The target is a thioredoxin family protein from Aquibacillus, and the binder is a nanobody.

Target sequence: MREINVTQFEQVANQSLVFIFVHTPFCGTCKLARKMLETLEEVNDNYHFLTLNGAIAPTLLQQLKIKSVPCLLIIANGQVEQKIYSFESVTNIYHHLQSFTR

Starting nanobody: QVQLVESGGGSVQAGGSLRLSCAASGSTLSTYAIGWFRQAPGKEREGVAALNGGVGEAYYADSVKGRFTVSLDNAKNTVYLQMNSLKPEDTALYYCAAVDLSSLKFDTADDYDYWGQGTQVTVSA

The site joins three stretches of the target: E3 to Q8, H23 to F26, and N53 to P58. It offers nonpolar surface at P25, F26, A55, I56 and P58, alongside polar groups such as H23 and N53. Numbering runs sequentially along each chain, without an antibody scheme, and residues below belong to the nanobody unless marked as the target's. All structures and binding effects here are computed, and none comes from an experiment.

## Step 1: N52S

The swap N52S in CDR2 ranks worse than the starting design. N52 hydrogen-bonds to the backbone of target A55, whereas serine only grazes that residue, probably because it is too short. Elsewhere, D107 gains a hydrogen bond to target H23 and a salt bridge to target R34, but K105 comes close to that same positive arginine.

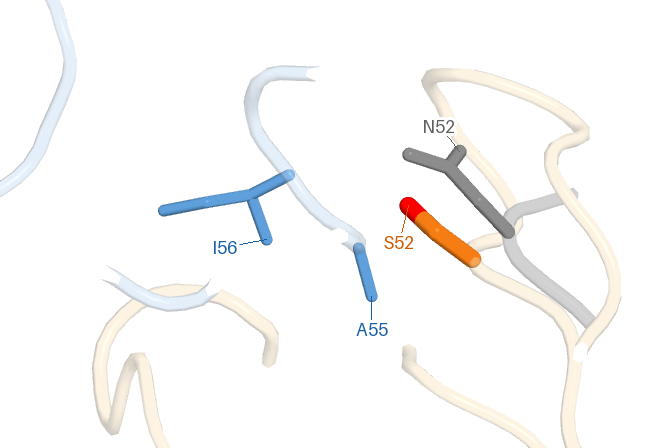
N52S near target A55 and I56, with the old side chain gray, the new one orange and target residues blue. Here and below, any dashes link polar atoms that lie close in one sampled model; some don't hold up in repeat predictions, and the text doesn't count them.

## Step 2: Y59V

Y59V, also in CDR2, is predicted to impair binding. Tyrosine lies against target T24, P25 and A55. Valine keeps the first two but loses A55, and K105 leaves target E3. A small branched side chain seems unable to span the surface that the ring covers.

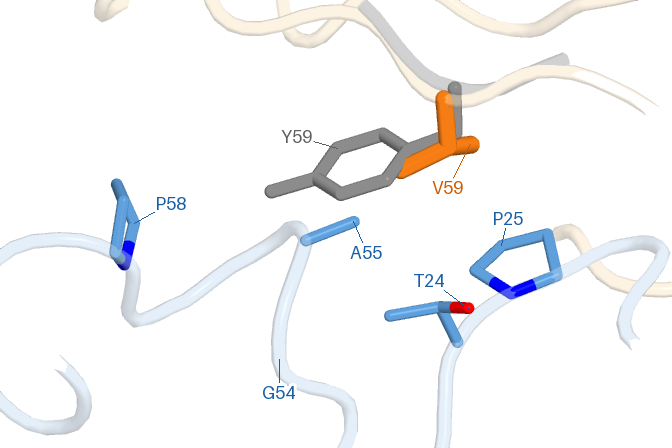
Y59V beside target T24, P25 and A55.

## Step 3: T31R, L104A, D107S

Together, T31R, L104A and D107S rank far worse, and the complex cannot be modelled reliably. T31 in CDR1 has no stable contact to lose. In CDR3, however, L104 rests on target E3, I4 and N5, and D107 on target P25. Shortening both may remove support, though no single swap can be blamed.

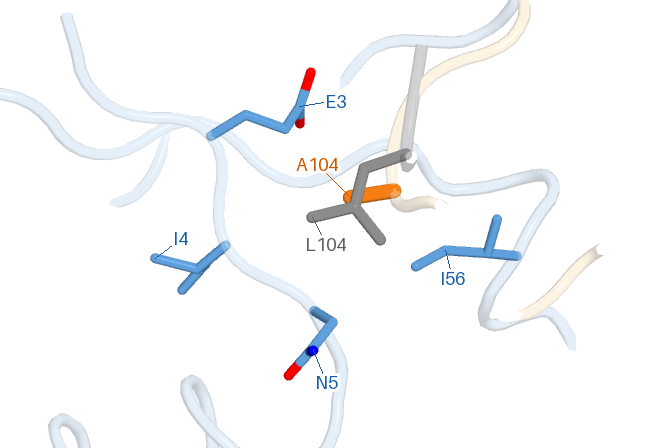
L104A with target E3, I4, N5 and I56.

## Step 4: A50I

With A50I in CDR2, the nanobody is predicted to bind better, and this becomes the best design so far. Alanine touches only target F26, while isoleucine also reaches P25, plausibly filling space beside these nonpolar rings. Y59 and framework A61 now meet target F26 too, and F106 shifts from target P25 to N53. The gain comes despite losing the L104 backbone hydrogen bond to target N53 and the K105 contact with target E3.

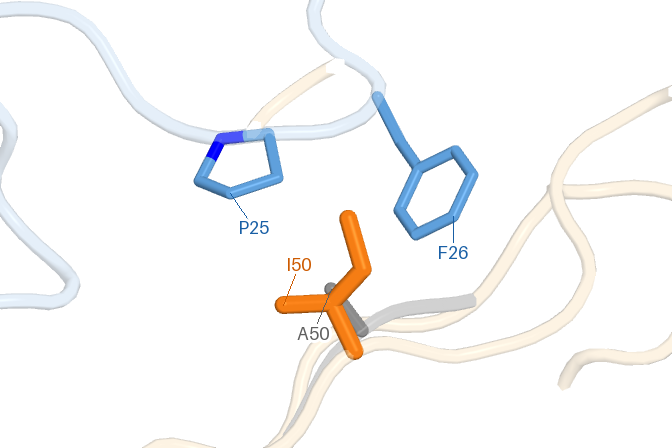
A50I next to target P25 and F26.

## Step 5: E57L

Adding E57L in CDR2 ranks better, and the swap is kept. Both side chains lie against target P58, and V55 loses its contact there, so the contacts alone do not explain the gain. Leucine may simply suit a nonpolar proline ring better than a charged glutamate does.

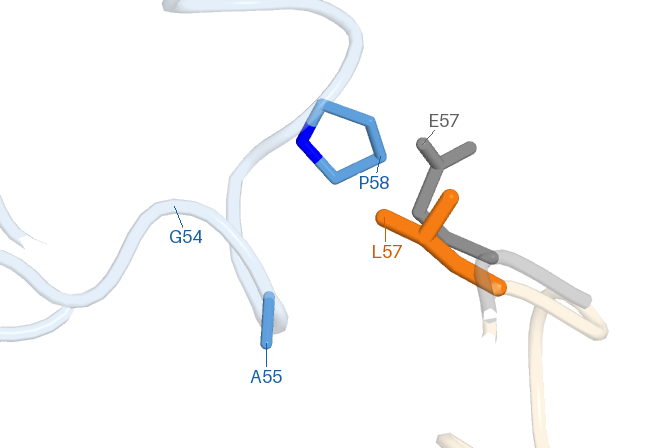
E57L near target G54, A55 and P58.

## Step 6: D107L

D107L is predicted to bind far worse than the best design so far. In that design, D107 touches target P25 and hydrogen-bonds to target N53. Leucine contacts target H23 and P25 but cannot form the bond, and F106 also loses target N53. This suggests that the spot needs a polar group.

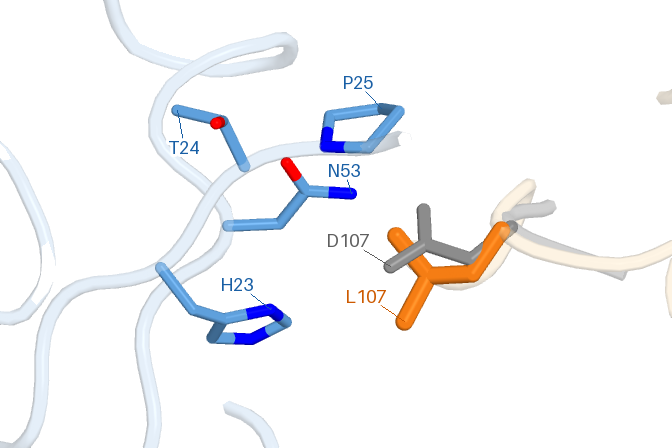
D107L among target H23, P25 and N53.

## Step 7: Y59F

Y59F leaves the ranking about the same, so tyrosine stays. Phenylalanine covers the same target residues, T24, P25, F26 and A55. The ring appears to do the work, with little help from the hydroxyl.

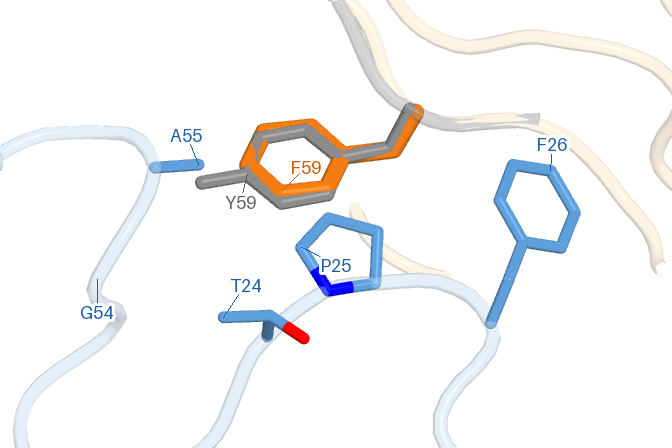
Y59F with target T24, P25, F26 and A55.

## Step 8: L57F, F106K, D107H

The combination of L57F, F106K and D107H ranks far worse and yields no dependable placement on the target. F106 normally sits against target N53, A55 and I56, where burying a lysine charge could be costly. The other swaps alter residues facing target P58, P25 and N53, so the cause remains open.

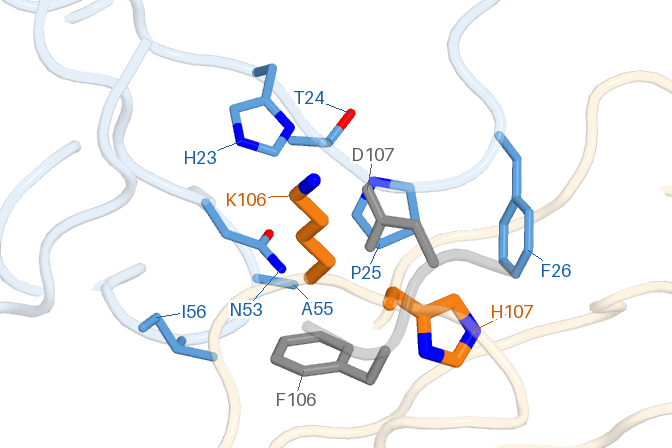
D107H and F106K near target P25, N53, A55 and I56.

## Step 9: D107N

Predicted binding is essentially unchanged by D107N, which is not adopted. Asparagine retains the contact with target P25 and the hydrogen bond to N53, adding another to target H23. The negative charge therefore looks dispensable when the side chain can still hydrogen-bond.

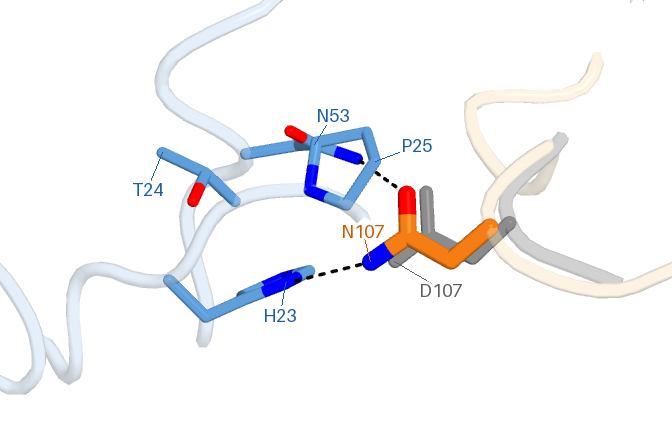
D107N beside target H23, P25 and N53.

## Step 10: I50A, V55T, D107N

I50A, V55T and D107N together are predicted to impair binding greatly. Position 50 loses target P25, and Y59 and A61 lose target F26. T55 only brushes target P58, and N107 bonds to target H23 instead of N53. New contacts, including F37 against target F26, do not compensate. Given steps 4 and 9, removing the isoleucine is the likeliest cause, although it is not isolated here.

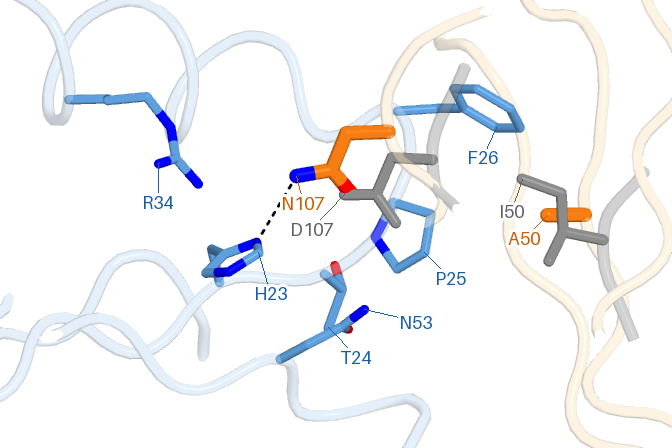
D107N and I50A with target H23, P25, F26 and N53.

## Step 11: V55A, L104P, D107K

A design carrying V55A, L104P and D107K ranks far worse, with no trustworthy bound structure. V55 has no lasting contact beforehand, whereas L104 covers target E3, I4 and N5, and D107 bonds to target N53. Proline restricts the backbone and lysine reverses a charge, so either might disturb CDR3.

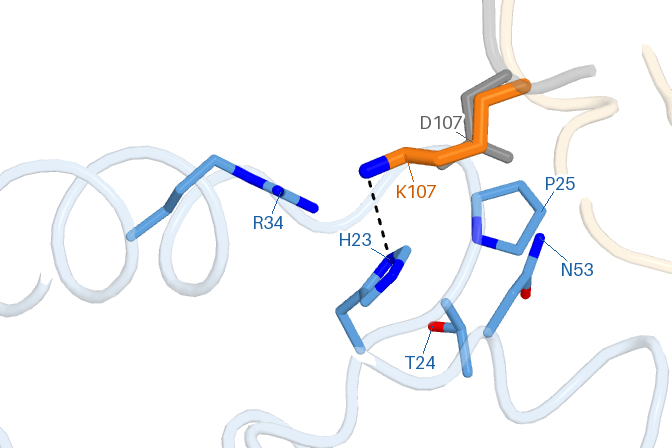
D107K near target H23, P25, R34 and N53.

## Step 12: S102L, L104P, F106I

S102L, L104P and F106I, all in CDR3, are predicted to improve binding, and they join I50 and L57 in the best design so far. Where serine has no stable contact, L102 makes a backbone hydrogen bond to target N5. P104 keeps target E3, I4 and N5, while I106 keeps target A55 and I56 but gives up N53.

Elsewhere, V55 meets target P58, L101 meets target I56, and K105 returns to target E3. The loop may be settling into a closer fit, but the credit belongs to the set. Proline at 104 is evidently acceptable in this setting, despite its presence in step 11.

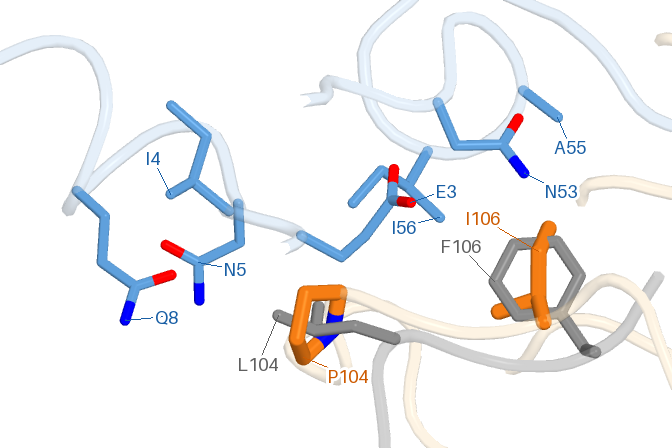
L104P and F106I with target E3, I4, N5, A55 and I56.

## Step 13: Y59R

Y59R ranks far worse, and the nanobody can no longer be placed with confidence. A flexible, charged side chain replaces the ring spanning target T24, P25, F26 and A55. Taken with the valine and phenylalanine results, this suggests that the patch favors a broad aromatic face.

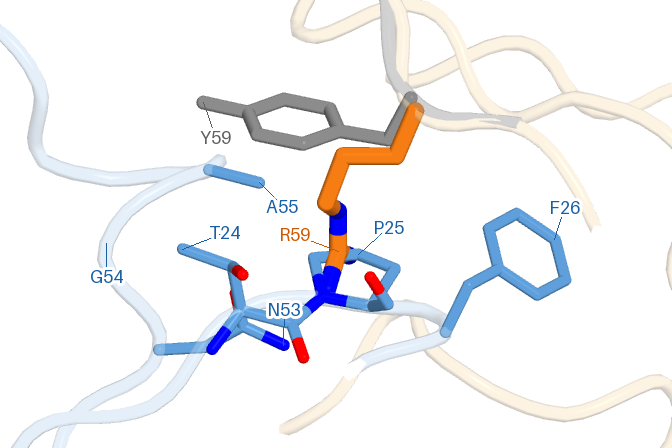
Y59R, overlaid on the earlier design's pose, near target T24, P25, F26 and A55.

## Step 14: L102I

With L102I the design ranks about the same, and leucine is retained. The hydrogen bond to target N5 persists. Because it comes from the nanobody's backbone, it is plausibly indifferent to the choice between these similar side chains.

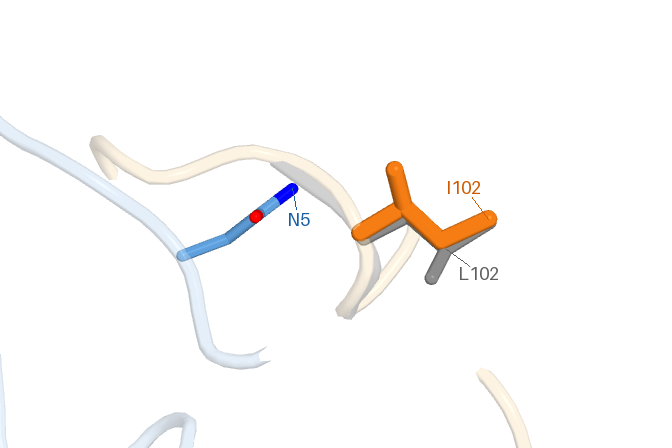
L102I beside target N5.

## Step 15: S103L, I106L, D107E

The variant with S103L, I106L and D107E is predicted to bind far worse. Position 103 still skims target I56, L106 lies on target A55 and I56, and E107 keeps target P25 and the hydrogen bond to N53. These unchanged contacts do not explain the drop.

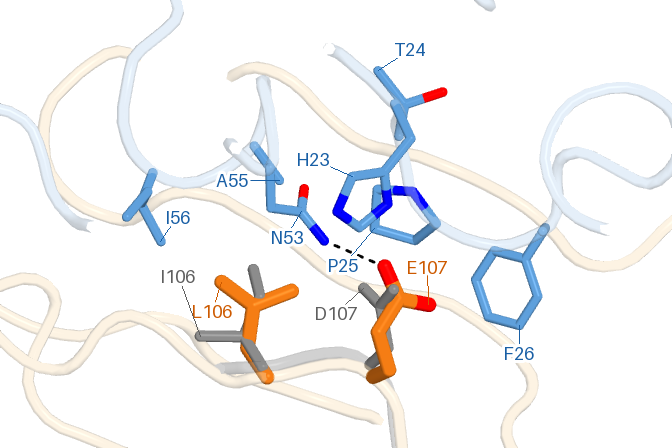
D107E and I106L among target P25, N53, A55 and I56.

## Step 16: D107E

Alone, D107E ranks about level with the best design so far and is not carried forward. Glutamate still touches target P25 but hydrogen-bonds to the backbone of target F26 instead of to N53, which I106 now contacts. The loss in step 15 thus probably involves S103L, I106L or an interaction among the swaps.

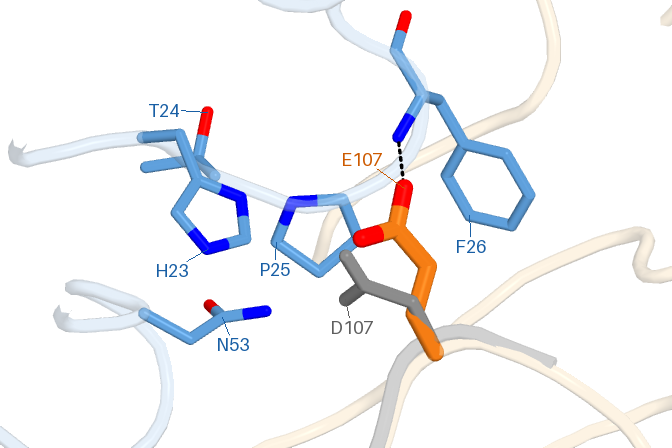
D107E with target P25, F26 and N53.

## Step 17: N52Y, Y59M, S103L

Combining N52Y, Y59M and S103L ranks far worse and leaves the binding geometry uncertain. The swaps remove both the asparagine that bonds to the backbone of target A55 and the ring at 59. Earlier single swaps show both positions to be sensitive, but S103L, at the fringe of target I56, may also contribute.

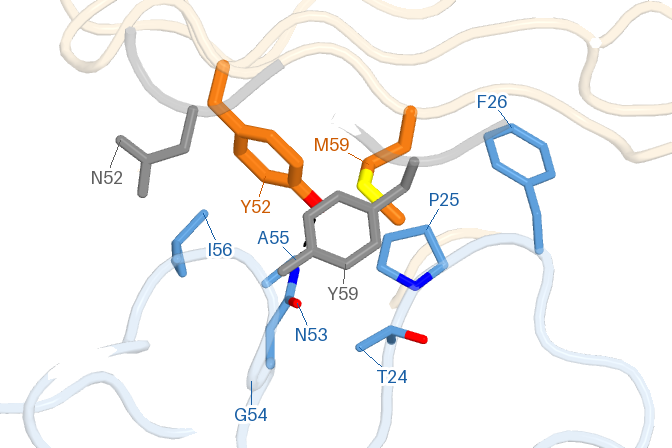
Y59M and N52Y near target T24, P25, F26 and A55.

## Step 18: I50L, S103F, D107T

I50L, S103F and D107T are jointly predicted to impair binding. L50 keeps target P25 but loses F26, and T107 keeps the bond to target N53 but loses P25. F103 hardly reaches target I56 despite its size. Thinner packing around the target's P25 and F26 is a reasonable explanation, even though I106 gains target N53.

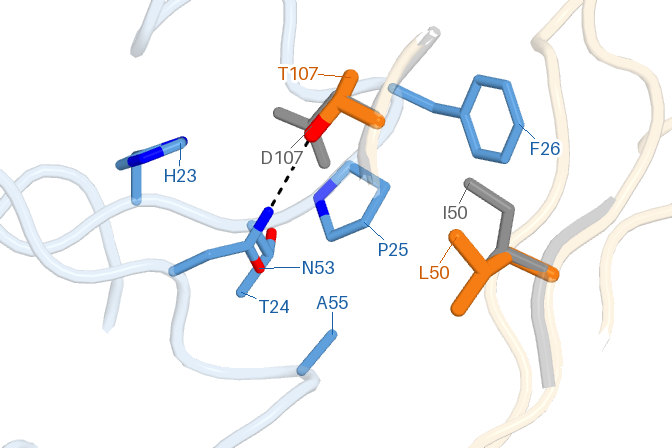
D107T and I50L beside target P25, F26 and N53.

## Step 19: L57I, L101V, D107P

With L57I, L101V and D107P, the design ranks far worse and has no reliable modelled complex. Before the swaps, L57 only grazes target P58, L101 rests on target I56, and D107 bonds to target N53. Proline lacks a hydrogen-bonding side chain and valine shortens the reach at 101, but their effects cannot be separated.

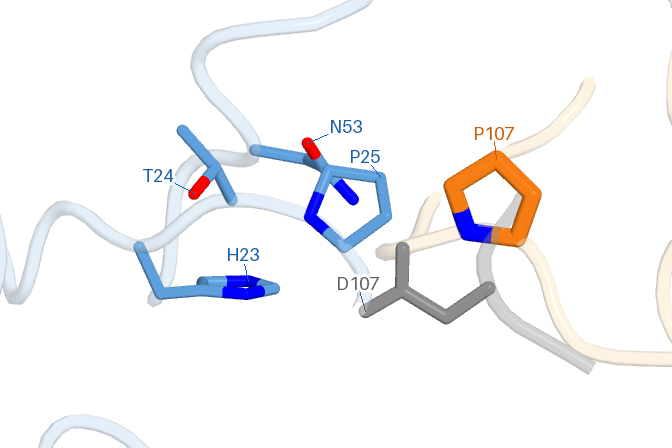
D107P, overlaid on the earlier design's pose, near target H23, P25 and N53.

## The final design and what the target favors

The best design overall comes from step 12 and carries A50I, E57L, S102L, L104P and F106I. It ranks far better than the start, and its interface is predicted with confidence.

Final nanobody: QVQLVESGGGSVQAGGSLRLSCAASGSTLSTYAIGWFRQAPGKEREGVAILNGGVGLAYYADSVKGRFTVSLDNAKNTVYLQMNSLKPEDTALYYCAAVDLLSPKIDTADDYDYWGQGTQVTVSA

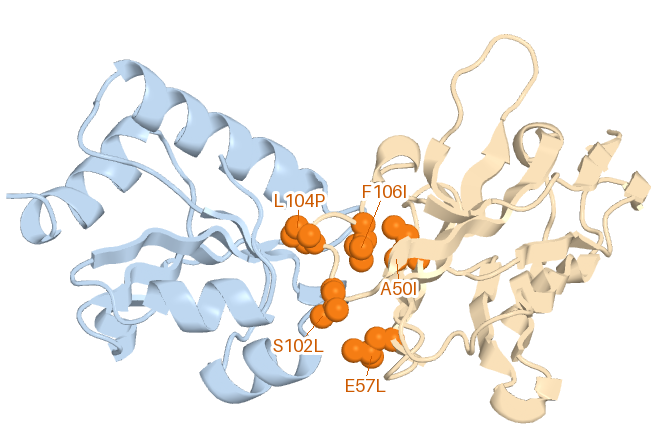
The whole final complex, with the target pale blue, the binder pale orange and side chains that differ from the start as orange spheres.

In CDR2, the predictions favor isoleucine at 50 against target P25 and F26, with framework A61 alongside, and an aromatic ring at 59 stretching from there to target A55. They also favor asparagine at 52 for its bond to the A55 backbone, and leucine over glutamate at 57, near target P58.

In CDR3, they favor L102, P104 and I106 as a set, giving a backbone hydrogen bond to target N5 and packing along target E3 to N5, A55 and I56. Position 107 suits a polar side chain that both touches target P25 and hydrogen-bonds nearby, with aspartate, asparagine and glutamate ranking alike.

The clearest choices to avoid are serine at 52, valine or arginine at 59, and leucine at 107. Bulky residues at 103 and a charge at 106 also accompany worse predicted binding, but only in combinations, so those warnings are less certain.